# Antibody variants against an archaeal HicB antitoxin

Target sequence: MRSFLVSIQKEDKFFVARCPELGVTSQGKTLEEAQTNIKEAIELYIESFGEDLPREISKPFWTTVEVAHA

Starting antibody Fv: VH: QVQLVQSGAEVKKPGSSVKVSCKASGYGFTYEILSWVRQAPGQGLEYLGYIFPTNGRTNYNDKFKGRVTITADKSTSTAYMELSSLRSEDTAVYYCARNGSTGDGRGLEVWGQGTMVTVSS VL: DVVMTQSPLSLPVTLGQPASISCRSSQSLLSSDGNTYLYWFQQRPGQSPRRLIYKVSNRASGVPDRFSGSGSGTDFTLKISRVEAEDVGVYYCMQARRNPFTFGQGTKLEIK

Predicted complex (target, then binder):
Amino acid sequence: MRSFLVSIQKEDKFFVARCPELGVTSQGKTLEEAQTNIKEAIELYIESFGEDLPREISKPFWTTVEVAHA
Amino acid sequence: QVQLVQSGAEVKKPGSSVKVSCKASGYGFTYEILSWVRQAPGQGLEYLGYIFPTNGRTNYNDKFKGRVTITADKSTSTAYMELSSLRSEDTAVYYCARNGSTGDGRGLEVWGQGTMVTVSS
Amino acid sequence: DVVMTQSPLSLPVTLGQPASISCRSSQSLLSSDGNTYLYWFQQRPGQSPRRLIYKVSNRASGVPDRFSGSGSGTDFTLKISRVEAEDVGVYYCMQARRNPFTFGQGTKLEIK
Repeated sequence: MRSFLVSIQKEDKFFVARCPELGVTSQGKTLEEAQTNIKEAIELYIESFGEDLPREISKPFWTTVEVAHA
Repeated sequence: QVQLVQSGAEVKKPGSSVKVSCKASGYGFTYEILSWVRQAPGQGLEYLGYIFPTNGRTNYNDKFKGRVTITADKSTSTAYMELSSLRSEDTAVYYCARNGSTGDGRGLEVWGQGTMVTVSS
Repeated sequence: DVVMTQSPLSLPVTLGQPASISCRSSQSLLSSDGNTYLYWFQQRPGQSPRRLIYKVSNRASGVPDRFSGSGSGTDFTLKISRVEAEDVGVYYCMQARRNPFTFGQGTKLEIK
């Protein structure tokens, strides 16, 4: 079992899911659909390119940082 | 509305190359995998390969590996399929199709109109 | 490659009668994610293929409810409960479980 970071953002009428590590994107009408669809696309990517994947050393995570700006 | 619009019919000589375009509209071009499928006259469907437009990576059917090149131009929302060293058996209608579907991440949900490529001397 | 075998290859049907098309895969299309990656397409004369059914049994948007899909593992069926004149064409099954995606030979549906 391997984890990939996925961001999901609503863009117009669809949720767009992006996996920046692999450069895989998919979409859905709901958050849950976008999640399902990108999982299926990532699995296809791995079938095609699984030997090229970097070794996962630790689980990735997202964070935010606050910075001052004008 | 989502559309895939392909370039016009081509007549080619054996040994040459053809490059078919597929312009996407009505969705974010990089959001979905794009596939190429062909159909020889009176025959069934045959899968050529696909591209991830965000990163440009491709998977080709081994039958065509070495002769097929699939590319994407994000700035024009256009994918291309180039087939080299053409033979008479490459005469077919070539389709682009978008992977990724409502409720599905792999199906060929949207199809282009097809491009007839004729290889003859 | 996963071999997809359709039967029959030619299917003459009387208007208003049911039709059934079989598709068999050389390997299970069930993935460890619980999905079965089996699809049906319709190609009317002179047109591009159109997706009818995704993941065995889900009708694509705009597909009439007289079309239904069923099956599991390696054996799948497309049914048309009442054939209409507009249903004439070639029907293809496709698997997307393994690269390359592969299609059945096609079933030509005709009105007799």

The target was an archaeal HicB family antitoxin from a type II toxin-antitoxin system. Every structure and binding outcome described here was computed rather than measured. Residues are numbered sequentially along each chain, not by an antibody convention.

## The site

A helical face of the target carried acidic residues, including Glu33, Glu40, Glu43 and Asp52, alongside hydrophobic Leu44, Tyr45 and Phe49. Neighboring strands contributed Glu11, Val16 and the stretch from Gly23 to Gln27.

In the starting antibody, CDR-H1 lay against the strands and CDR-H2 covered the hydrophobic patch. CDR-H3 and the VL loops met the helical face, largely around its glutamates. Each candidate was compared with the parent sequence, meaning the best design up to that point.

## Tyrosine in place of VH Arg98

Tyrosine in place of VH Arg98, at the base of CDR-H3, left the ranking about the same. The arginine had only grazed target Gln27, and the tyrosine made no lasting contact with the target. CDR-H1 gained packing against target Phe14 and Ser26 without evident benefit, and the arginine was kept.

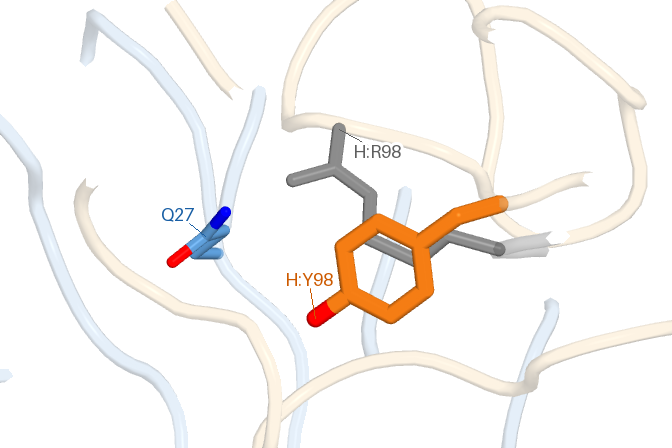
Tyrosine (orange) in place of VH Arg98 (gray), with target Gln27 (blue). Only one of the repeated predictions is pictured each time, with dashes for its possible hydrogen bonds; some don't hold up in repeat predictions, and the text doesn't count them.

## Asparagine in place of VH Gly103

With asparagine in place of VH Gly103 in CDR-H3, predicted binding was essentially unchanged. The glycine backbone had hydrogen-bonded to target Glu33, whereas the asparagine rested against that residue. One contact may simply have offset the other, and the parent sequence stood.

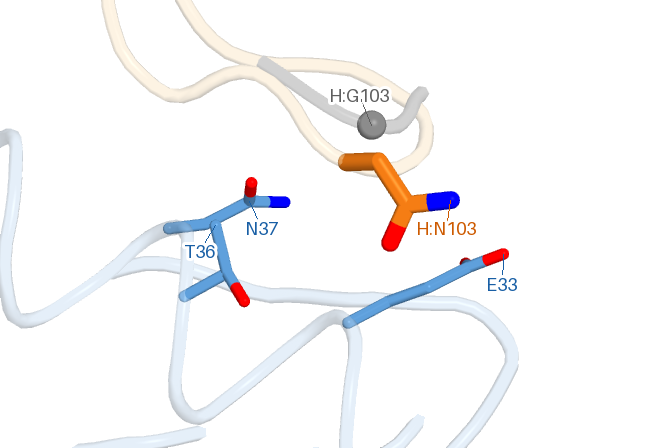
Asparagine in place of VH Gly103, with target Glu33, Thr36 and Asn37.

## Histidine in place of VH Tyr31

The candidate with histidine in place of VH Tyr31, in CDR-H1, was predicted to bind more tightly. Both residues lay against target Val16 and Thr25 and paired their backbone with that of Ser26. Histidine gave up the tyrosine's hydrogen bond to target Glu11 but formed others to Arg18 and Gln27, and it also packed against Gln27. VH Ser101 gained a hydrogen bond to that same glutamine.

The smaller ring, whose nitrogens can donate or accept hydrogen bonds, probably suited this partly polar strand surface. The mutation was carried forward.

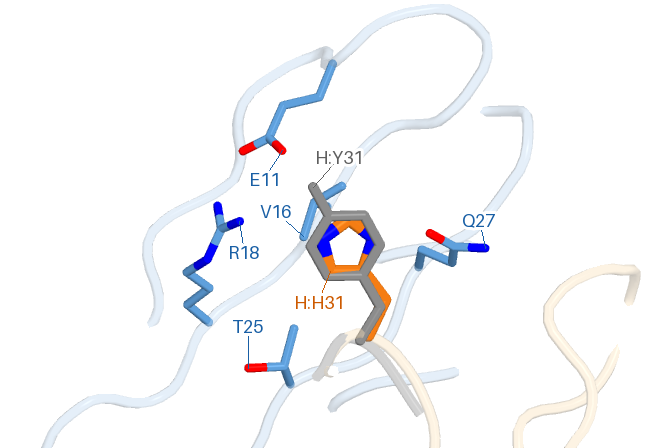
Histidine in place of VH Tyr31, with target Glu11, Val16, Arg18, Thr25 and Gln27.

## Valine in place of VH Gly105

Valine in place of VH Gly105, in CDR-H3, outperformed the parent sequence in silico. Glycine had offered backbone hydrogen bonds to target Asn37 and Glu40. Valine kept the bond to Glu40 and settled against Asn37, Glu40 and Ala41, suggesting that a compact hydrophobic side chain filled space that glycine had left open.

Elsewhere, VH Tyr27 gained a hydrogen bond to target Glu11, and VH Phe52 reached target Leu44. VH His31 lost its hydrogen bonds to target Arg18 and Ser26, and VH Glu32 also lost its bond to that serine. The gains apparently outweighed these losses, and valine joined the parent sequence.

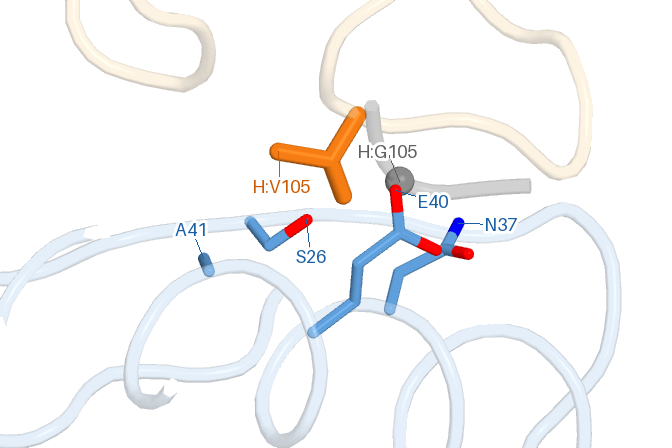
Valine in place of VH Gly105, with target Ser26, Asn37, Glu40 and Ala41.

## Phenylalanine in place of VH Glu32 and serine in place of VL Asp33

Together, phenylalanine in place of VH Glu32 and serine in place of VL Asp33 ranked better. In CDR-H1, the glutamate had by then only brushed target Thr25 and Gln27, while the phenylalanine packed against Gln27. In CDR-L1, the aspartate had held a negative charge beside target Glu43, and serine replaced this with a hydrogen bond. The bond from VH Tyr27 to target Glu11 disappeared, as did a salt bridge from VL Arg98 to target Glu47.

Added packing and reduced repulsion were both plausible causes, but this comparison could not separate them. Both mutations were retained.

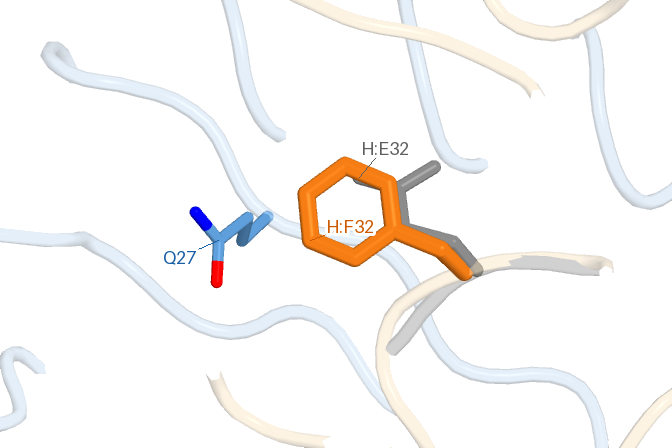
Phenylalanine in place of VH Glu32, with target Gln27.

## Lysine in place of VH Arg57 and tyrosine in place of VH Val105

The candidate carrying lysine in place of VH Arg57 and tyrosine in place of VH Val105 was expected to be a weaker binder. In CDR-H2, lysine preserved the salt bridge to target Asp52 and the packing against Tyr45 and Phe49, but lacked the arginine's hydrogen bond to Tyr45. In CDR-H3, tyrosine still covered target Glu40 and Ala41 but touched Leu44 instead of Asn37. VH Thr54 also lost a hydrogen bond to target Thr25.

Either the missing guanidinium group or the bulkier ring could have been responsible. Neither mutation was kept.

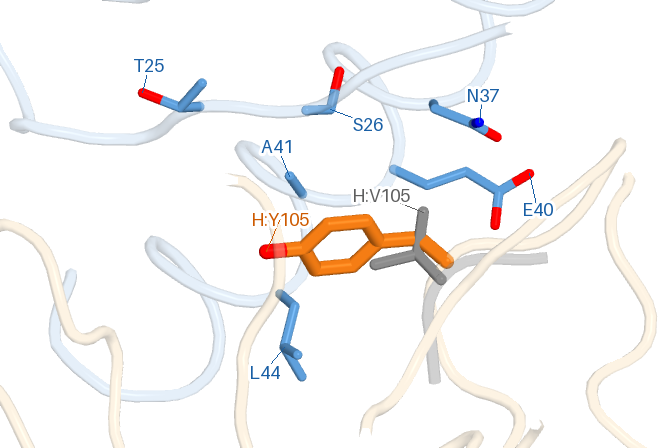
Tyrosine in place of VH Val105, with target residues including Asn37, Glu40, Ala41 and Leu44.

## Histidine in place of VH Arg106 and glycine in place of VL Ser33

Histidine in place of VH Arg106, combined with glycine in place of VL Ser33, ranked far worse. The CDR-H3 arginine had lain against target Leu44 and formed a salt bridge with Glu47. Histidine, shorter and mostly uncharged, touched Leu44 and Glu40 but made no such bridge. Glycine removed the serine's hydrogen bond to target Glu43, although VL Tyr37 formed one instead.

Losing two polar partners of the acidic helix probably mattered, though the share of each was unknown. The parent sequence was unchanged.

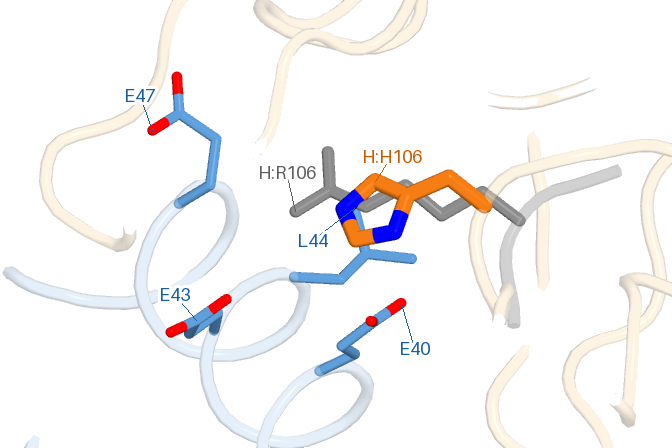
Histidine in place of VH Arg106, with target Glu40, Glu43, Leu44 and Glu47.

## Leucine in place of VH Phe32

With leucine in place of VH Phe32, the antibody was predicted to bind more weakly. Both side chains packed against target Gln27. Nearby, VH Thr102 lost its packing against target Glu33, while the VH Ser101 backbone gained a hydrogen bond to target Asn37. A flat aromatic ring may have covered the glutamine better than a branched chain could. Phenylalanine stayed.

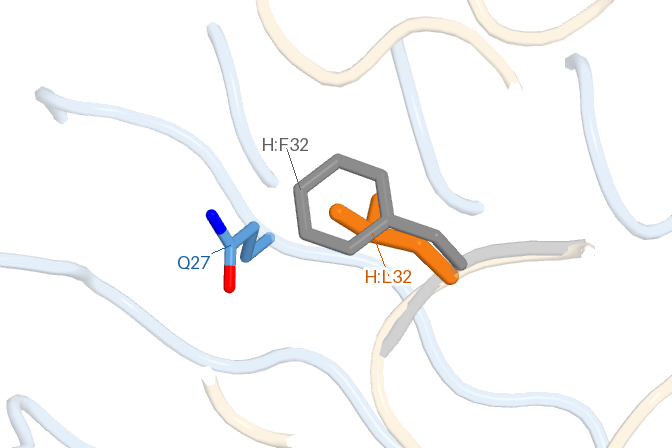
Leucine in place of VH Phe32, with target Gln27.

## Aspartate in place of VH Thr102

Aspartate in place of VH Thr102, in CDR-H3, performed about as well as the parent sequence in silico. Threonine had rested against target Glu33, whereas aspartate scarcely reached it, which may have limited repulsion between the acids. Hydrogen bonds from VH Gly103 to target Glu33 and from VL Ser33 to target Glu43 were lost, and one from VH Ser101 to target Asn37 appeared. The mutation was set aside.

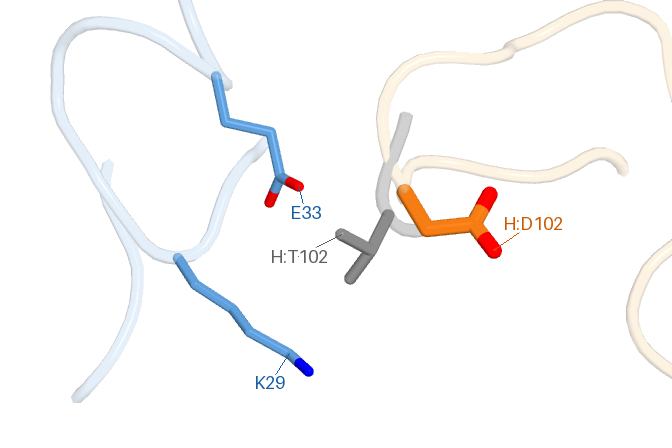
Aspartate in place of VH Thr102, with target Lys29 and Glu33.

## Glutamine in place of VH Thr30

Glutamine in place of VH Thr30, in CDR-H1, made the candidate less likely to bind, by the model. Threonine had only skimmed target Thr25, and the glutamine hydrogen-bonded to it through its backbone. Neighboring VH His31 switched its hydrogen bond from target Gln27 to Thr25, and VH Gly103 lost its bond to target Glu33. The new contacts may therefore have come with a less favorable seating of the loops. Threonine was retained.

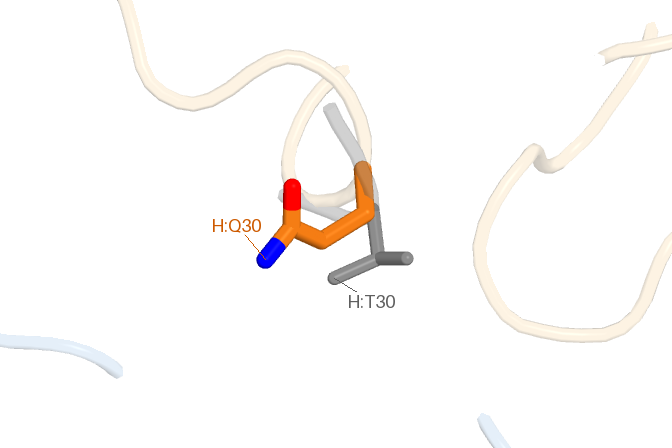
Glutamine in place of VH Thr30, with no target residue near enough to be drawn.

## Tyrosine in place of VH Thr30

Tyrosine in place of VH Thr30 also underperformed in silico and was dropped. Like threonine, it had only marginal contact with target Thr25. VH Gly103 again lost its bond to target Glu33, while VH Ser101 gained one to target Asn37. The contacts gave no clear explanation, but the two replacements together suggested that this position preferred a small residue.

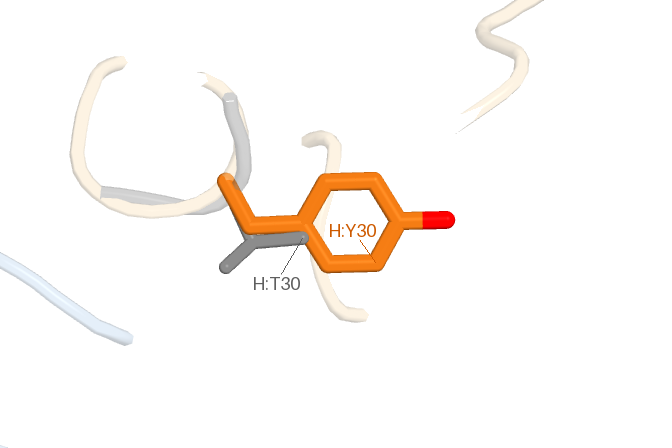
Tyrosine in place of VH Thr30, with no target residue close enough to appear.

## Alanine in place of VH Thr58

The candidate with alanine in place of VH Thr58, in CDR-H2, was expected to be a stronger binder. Neither residue did more than graze target Phe49, but adjacent VH Asn59 now packed against that ring. The benefit was probably indirect, perhaps through a small adjustment of the loop. Alanine entered the parent sequence.

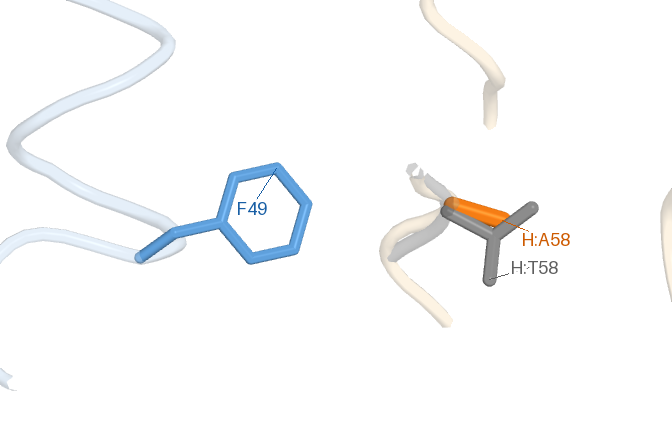
Alanine in place of VH Thr58, with target Phe49.

## Aspartate in place of VH Thr54

Aspartate in place of VH Thr54, in CDR-H2, ranked about level with the parent sequence. It reproduced both the packing against target Gly23 and the hydrogen bond to Thr25, so either small polar residue seemed adequate. VH Asn55 gained a backbone bond to target Gly23, while VH Gly103 and VL Ser33 lost their bonds to the helix. Threonine remained.

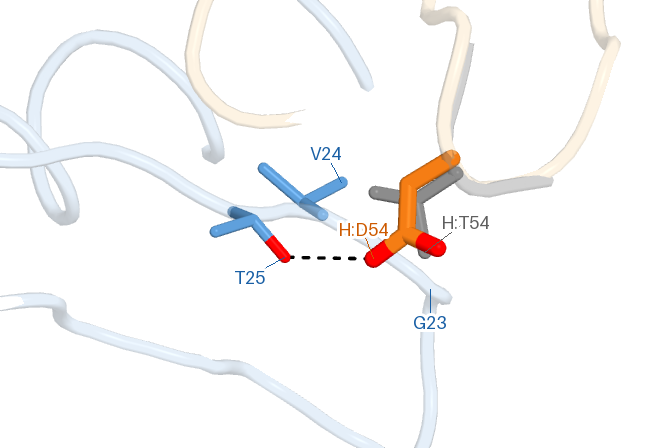
Aspartate in place of VH Thr54, with target Gly23, Val24 and Thr25.

## Histidine in place of VL Lys55

Predicted binding hardly changed with histidine in place of VL Lys55, in CDR-L2. The lysine's salt bridge to target Glu40 gave way to a glancing contact, and the hydrogen bonds from VH Gly103 and VL Ser33 again disappeared. This bridge apparently contributed little, as can happen when water competes for charged groups. The mutation was not carried forward.

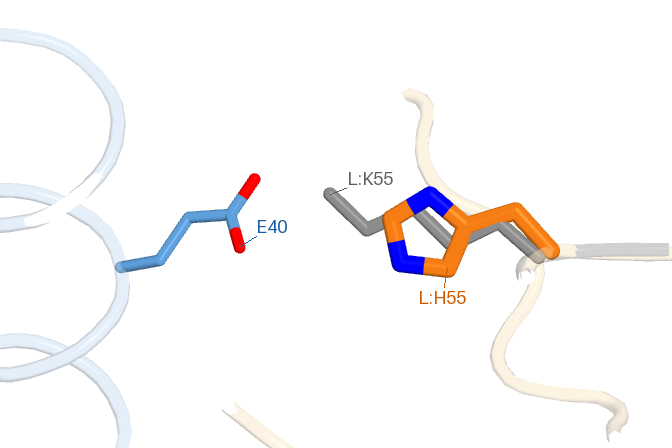
Histidine in place of VL Lys55, with target Glu40.

## Glutamine in place of VH Thr102

Glutamine in place of VH Thr102 left the antibody about as likely to bind, by the model. Packing against target Glu33 became faint contact with Lys29 and Glu33, and the neighboring VH Gly103 lost its hydrogen bond. As with aspartate, the result suggested that little depended on the threonine side chain. The parent sequence stood.

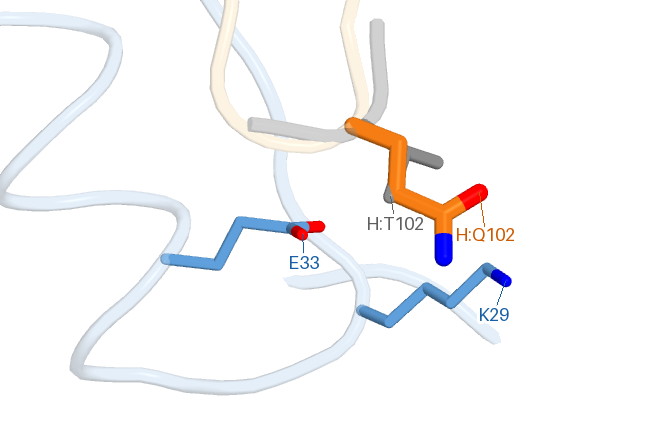
Glutamine in place of VH Thr102, with target Lys29 and Glu33.

## Leucine in place of VH Ser101

Leucine in place of VH Ser101, in CDR-H3, ranked about the same. Serine had only brushed target Glu33 and Asn37, whereas leucine packed against Gln27. VH Asp104 no longer sat close to the like charge of target Glu40, but VH Gly103 and VL Ser33 lost their hydrogen bonds. These changes may have canceled out, and serine was kept.

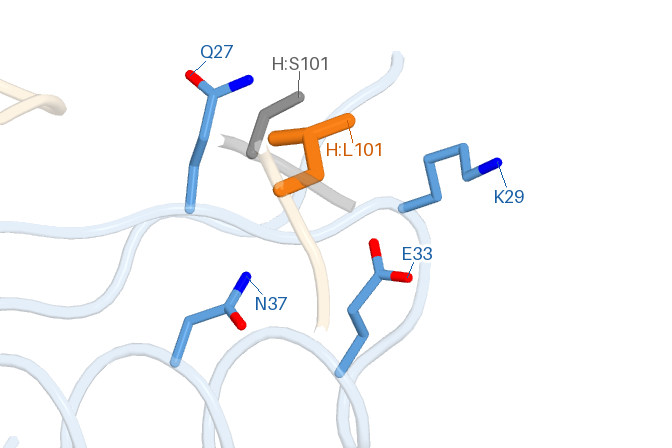
Leucine in place of VH Ser101, with target Gln27, Lys29, Glu33 and Asn37.

## The resulting design

The best-ranked sequence: VH: QVQLVQSGAEVKKPGSSVKVSCKASGYGFTHFILSWVRQAPGQGLEYLGYIFPTNGRANYNDKFKGRVTITADKSTSTAYMELSSLRSEDTAVYYCARNGSTGDVRGLEVWGQGTMVTVSS VL: DVVMTQSPLSLPVTLGQPASISCRSSQSLLSSSGNTYLYWFQQRPGQSPRRLIYKVSNRASGVPDRFSGSGSGTDFTLKISRVEAEDVGVYYCMQARRNPFTFGQGTKLEIK

This design ranked far better than the start, and its interface was predicted with confidence. It differed at VH His31, Phe32, Ala58 and Val105 and at VL Ser33.

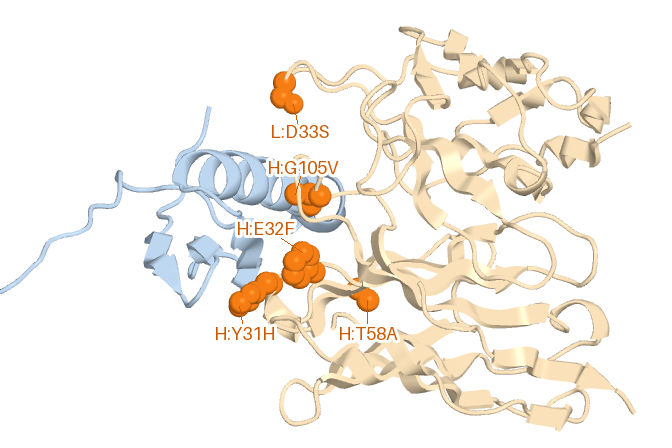
The whole complex, with the target in pale blue, the antibody in pale orange and side chains that differ from the start as orange spheres.

## What the predictions favored

Against the target's strands, the predictions favored histidine at VH 31 and an aromatic ring at VH 32, both engaging target Gln27. Along the helix, they favored compact, hydrophobic valine at VH 105, over target Asn37, Glu40 and Ala41. The preferred design also offered a neutral hydrogen-bond donor at VL 33 to target Glu43 and a long positive side chain at VH 106 to target Glu47, although these positions were varied only in paired mutations.

The hydrophobic patch was covered by aromatic VH Tyr50, VH Phe52 and VL Phe101, none of which was varied, and by VH Arg57, which also reached target Asp52. Beside that arginine, alanine was preferred to threonine at VH 58. The substitutions tried at VH 54, 98, 101, 102 and 103 and at VL 55 made little difference.

The predictions argued against large residues at VH 30 and leucine at VH 32. On the less certain evidence of paired mutations, they also discouraged lysine at VH 57, a bulky ring at VH 105, histidine at VH 106, and either glycine or an acid at VL 33.